Mutating a minibinder against a Spirochaetota thiamine diphosphokinase

An exposed strand edge poses a mixed chemical problem: its backbone needs hydrogen-bond partners, while the hydrophobic and charged side chains around it each need a compatible neighbor. Here such an edge belongs to thiamine diphosphokinase from a Spirochaetota bacterium, possibly a single domain of it. All structures are computed, and each effect on binding is a prediction drawn from the modelled interface, with nothing measured.

Target sequence: MVLEVYKLKVLIYLNGNRRSSDFYLEEYKREYRKGDKVICANGGFDFAASIGIKPDVVVGDLDSKKVAISKGIKLIKYPAEKNFSDFELALEYSRRLNPDKIVVYGALGGRKDHEIINLIILAYANIPMVFVEKEIEVYNVRNSLTILDSKGKTCSLVSLSENTIIRNLEGFKYRMANELLNPSSRGLSNIITESTAKIDLEGRAVLFFLNK

Starting 66-residue binder: MRLEDGAAVTVRLPDGRTVRVRAPRRDALAVVEALKRALPGFSVRAIISSDGNIVRLTFWDADARR

The binder's third strand pairs with the target's backbone at T146 and L148, with its first helix and fourth strand on either side. Each round is compared with the reference, the best design so far.

Round 1 combines binder mutations R45F and I48L, and ranks far lower. In the reference, R45 hydrogen-bonds to target S150 and touches F209, while I48 pairs with target T146 and rests on L148. The variant cannot be placed reliably, so neither mutation can be singled out.

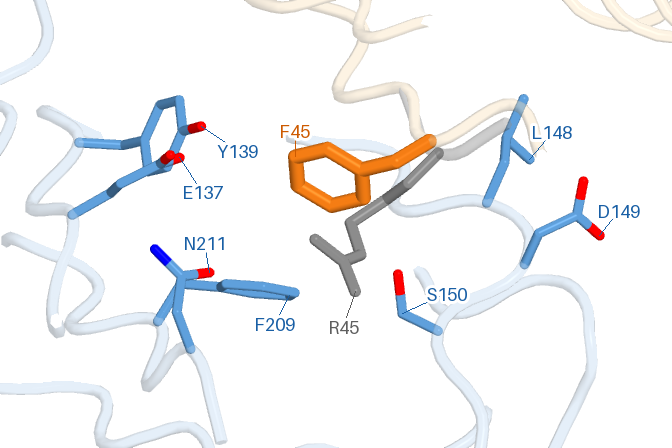
R45F near target S150 and F209, with the old side chain gray, the new one orange and target residues blue. Each close-up shows one of several predicted models, with close polar atoms joined by dashes; the text goes by what most predictions agree on, which may be fewer bonds.

Round 2 tests R12Q, which ranks about level and is not kept. On the binder's first strand, arginine lies against target K29, whereas glutamine only grazes K29, R30, Y32 and R33. This contact seems to contribute little.

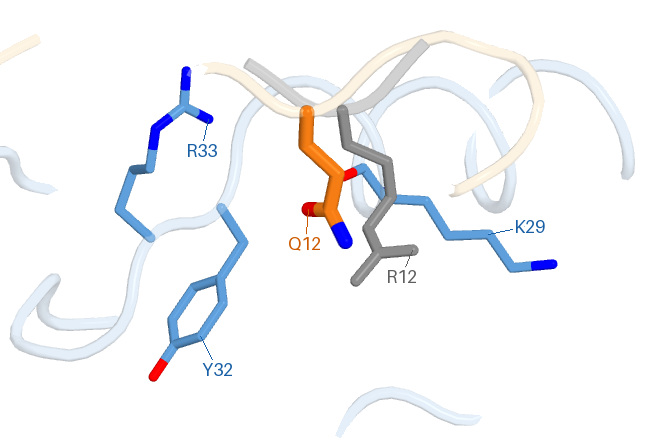
R12Q beside target K29, Y32 and R33.

In round 3, V32K with I47L ranks far lower. Helix residue V32 originally covers target L148, and strand residue I47 sits among target Y139, L145, I147 and F209. No dependable pose emerges. A charge against leucine or altered branching in the hydrophobic cluster could be responsible.

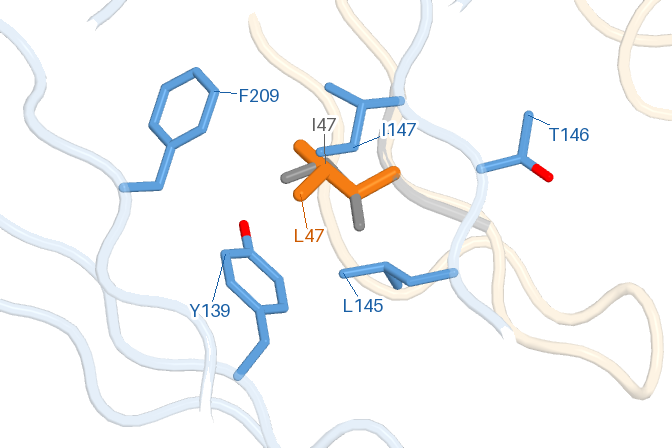
I47L among target Y139, L145, I147 and F209.

Round 4, E4D with A8V, leaves the ranking essentially unchanged, and the reference stands. Neither acid holds a steady target contact from binder loop position 4. At strand position 8, alanine brushes target L3 and valine brushes M1, V2 and L3, apparently too lightly to matter.

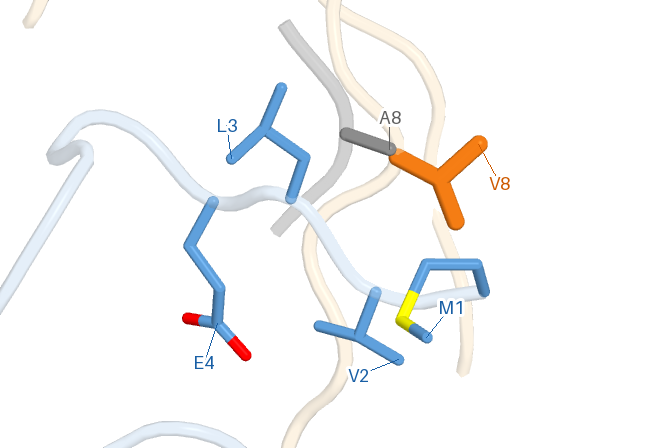
A8V near target M1, V2, L3 and E4.

Round 5 pairs N53V with T58V and ranks higher, becoming the reference. Binder loop residue N53 only skims target D100, but valine settles against K101 and P128. Strand position 58 gives up a faint contact with target E137, and binder R45 stops packing against target S150. Valine plausibly suits the proline ring and lysine's hydrocarbon stem, although the credit belongs to the pair.

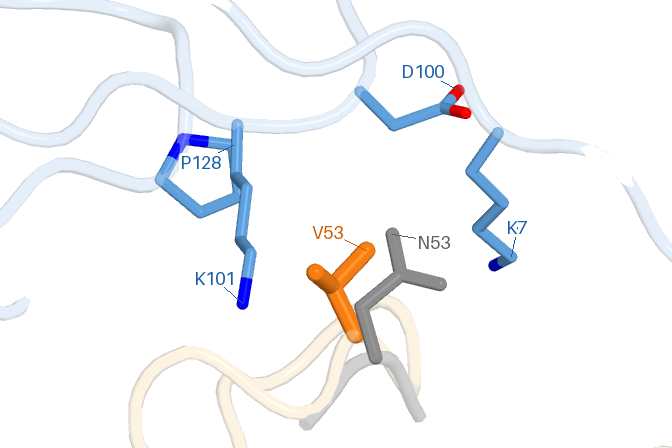
N53V near target D100, K101 and P128.

F59I, in round 6, also ranks higher and is carried forward. Neither side chain at this fourth-strand position steadily touches the target, and binder S50 loses its contact with target N143. The contacts do not explain the gain.

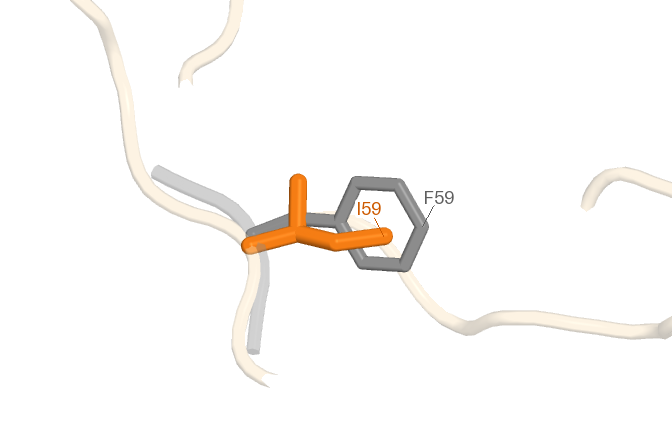
F59I, with no target residue close enough to be drawn.

Round 7 introduces S49D, which ranks much like the reference and is set aside. At this third-strand position, aspartate keeps serine's contact with target P128 and adds a salt bridge to R142. The binder's first strand also gains contacts with target V2, V5 and R33. The cost of desolvating the acid may offset these additions.

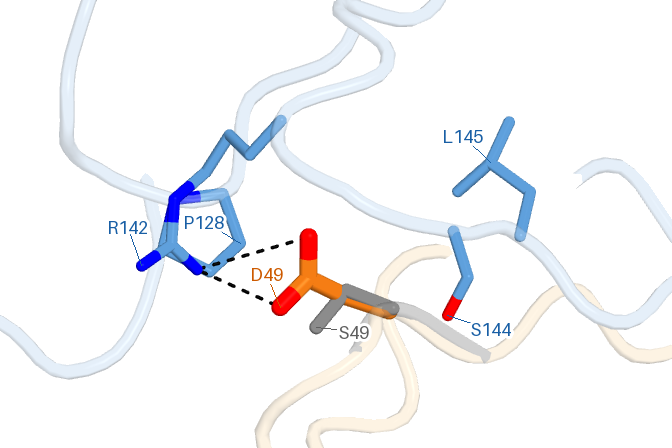
S49D beside target P128 and R142.

With V9N and V53H, round 8 ranks far lower. Binder position 9 trades light contact with target E4 and V5 for packing on L3. Histidine 53 leaves target K101 and P128, touching D100 and hydrogen-bonding to the V5 backbone. The pose shifts, and binder G6 and A8 lose their backbone pairing with target L3 and V5, a plausible cost of either mutation.

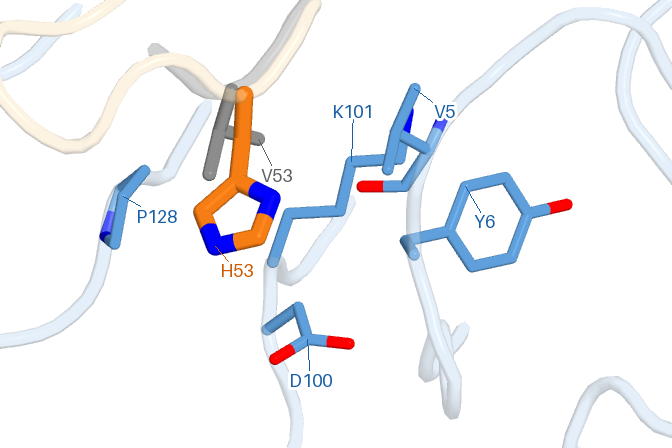
V53H near target V5, D100, K101 and P128.

Round 9 makes K36L and V55R, and the design ranks far lower. Leucine removes the binder helix's salt bridge to target D149. On the fourth strand, arginine retains valine's contacts with target K101 and Y139 but leaves V130, reaching P128 and L145 and hydrogen-bonding to M129 and N140. Despite new contacts elsewhere, the pairing with target L3 and V5 disappears. The lost bridge and a long cation in a hydrophobic spot are both possible causes.

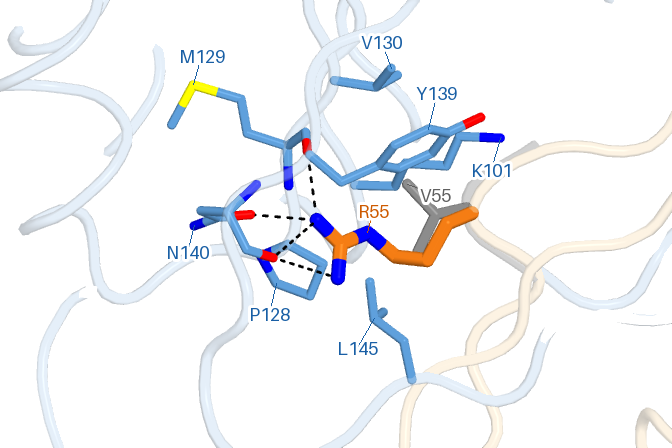
V55R among target V130, Y139, N140 and L145.

Round 10, I48F with R56M, ranks far below the reference. Phenylalanine preserves the strand pairing and the contact with target L148, and adds packing on T146. Methionine, on the fourth strand, still touches target E137 and Y139 but gives up V132 and arginine's salt bridges to E27, E31 and E137. Contacts with target V2, L3 and R30 also lapse. The missing charge is the likelier cause, though it is not isolated.

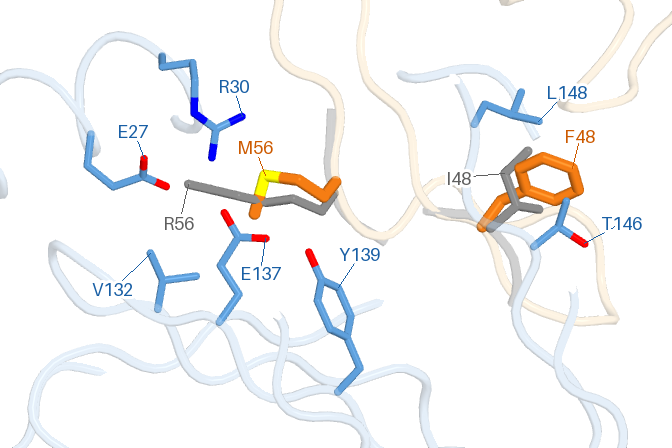
R56M and I48F with target E27, E137, Y139, T146 and L148.

In round 11, L29R and A46V together rank far lower. Helix residue L29 lies on target L148, whereas arginine scarcely reaches L148 and T196. Strand position 46 keeps its backbone pairing and packing with L148, but contacts with target L3, V5 and R30 are lost elsewhere. Uncovering L148 may be costly, as may crowding from the larger valine.

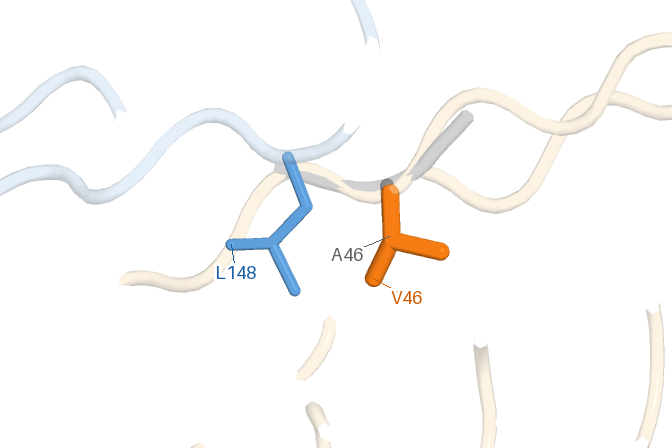
A46V against target L148.

Round 12 combines K36R with R45V, ranks about the same and is not adopted. Arginine 36 maintains the salt bridge to target D149. Binder R45, which in this reference engages target E137, F209 and N211, gives way to a valine that just grazes L148, D149 and S150. Binder I47 loses target F209, while contacts form with R30, R33 and D149. R45 thus appears replaceable here, so its loss alone may not explain round 1.

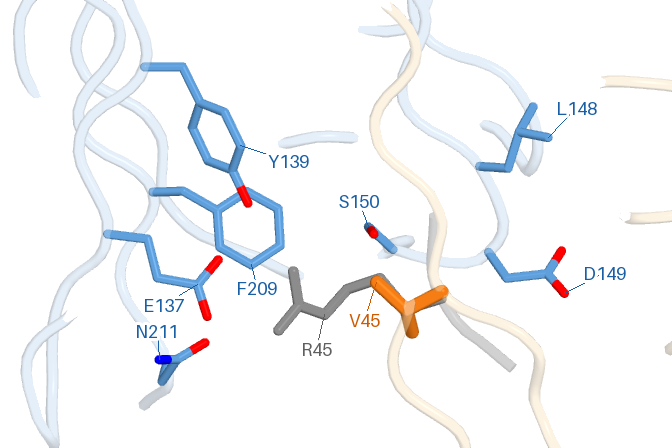
R45V near target E137, S150, F209 and N211.

V44L with I47V ranks higher in round 13 and becomes the reference. Both lie on the binder's third strand, where position 44 remains marginal to target D149. Valine 47 keeps target Y139, L145 and I147 but no longer reaches F209. A smaller beta-branched residue may fit the paired strand well, although leucine 44 could equally account for the gain.

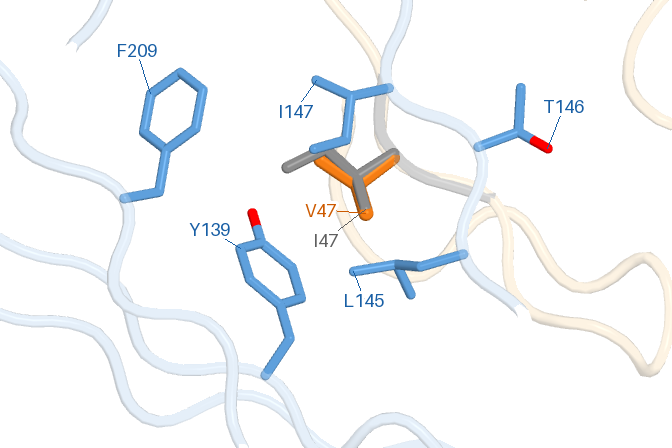
I47V among target Y139, L145, I147 and F209.

Round 14 brings T10W and D51W, and ranks lower. Strand position 10 loses its backbone hydrogen bond to target R33, and tryptophan only brushes L3 and E4. Loop tryptophan 51 spreads over target N126, I127, P128 and R142 but forfeits aspartate's salt bridge to R142. Binder A8 also unpairs from target L3 and V5, and binder R20 loses its bridge to target E4. Added bulk apparently fails to replace these polar contacts.

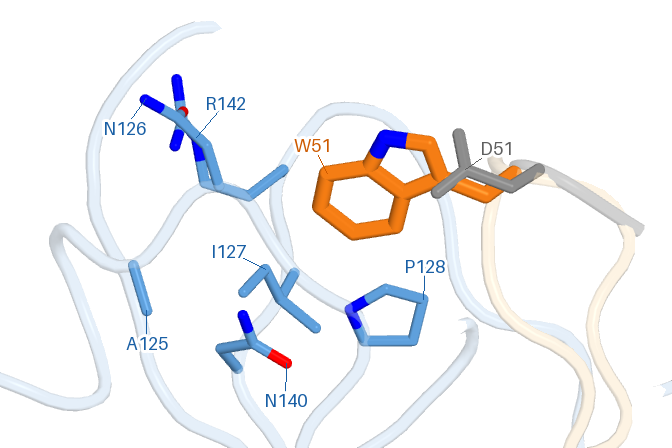
D51W beside target N126, I127, P128 and R142.

In round 15, R56I ranks far lower. Binder R56 bridges target E27, E31 and E137 and lies along V132 and Y139, whereas the isoleucine variant has no trustworthy pose. This isolated change suggests that arginine's charge and reach matter, consistent with round 10.

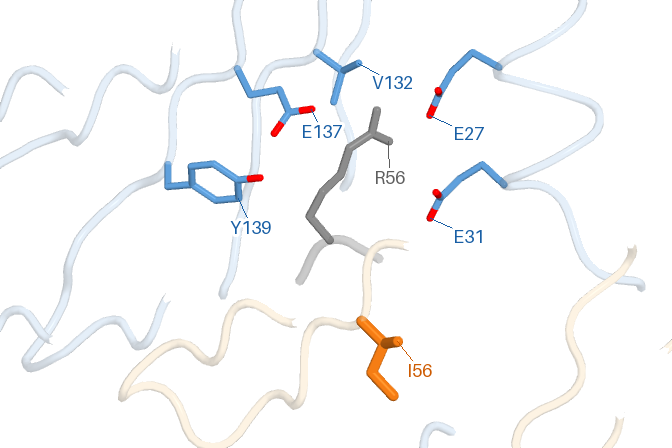
R56I, with the variant laid onto the reference pose, near target E27, E31, V132, E137 and Y139.

The best design overall comes from round 13 and carries V44L, I47V, N53V, T58V and F59I. It ranks far higher than the start, and its interface is predicted with confidence.

Final binder: MRLEDGAAVTVRLPDGRTVRVRAPRRDALAVVEALKRALPGFSLRAVISSDGVIVRLVIWDADARR

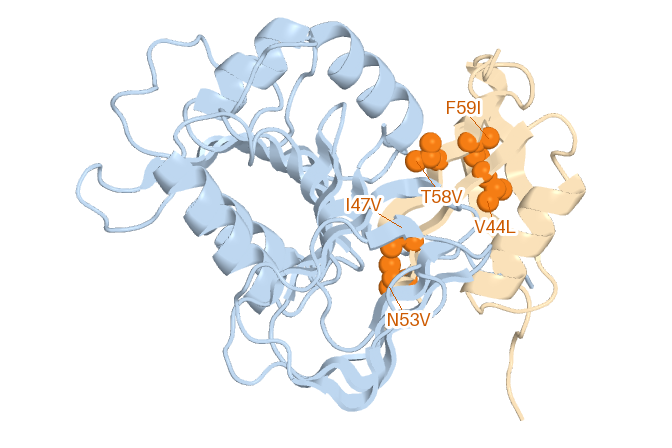
The final complex, with the target pale blue, the binder pale orange and side chains that differ from the start as orange spheres.

The predictions favor a binder that pairs its backbone with target S144, T146 and L148 and places arginine 56 among target E27, E31 and E137. They favor hydrophobic cover for target L148 from binder L29, V32, A46 and I48, and compact branched side chains at binder positions 47, 53 and 55, facing target Y139, L145, I147, P128 and V130. The best design also keeps a cation at position 36 for target D149, an acid at 51 for target R142, and backbone pairing with target L3 and V5, which weakens in many lower-ranked variants. Binder positions 4, 8, 12, 45 and 49 tolerate some change. The clearest thing to avoid is a hydrophobic replacement for R56. On the weaker evidence of paired mutations, the predictions also disfavor charges at 29, 32 and 55, histidine at 53 and tryptophans at 10 and 51.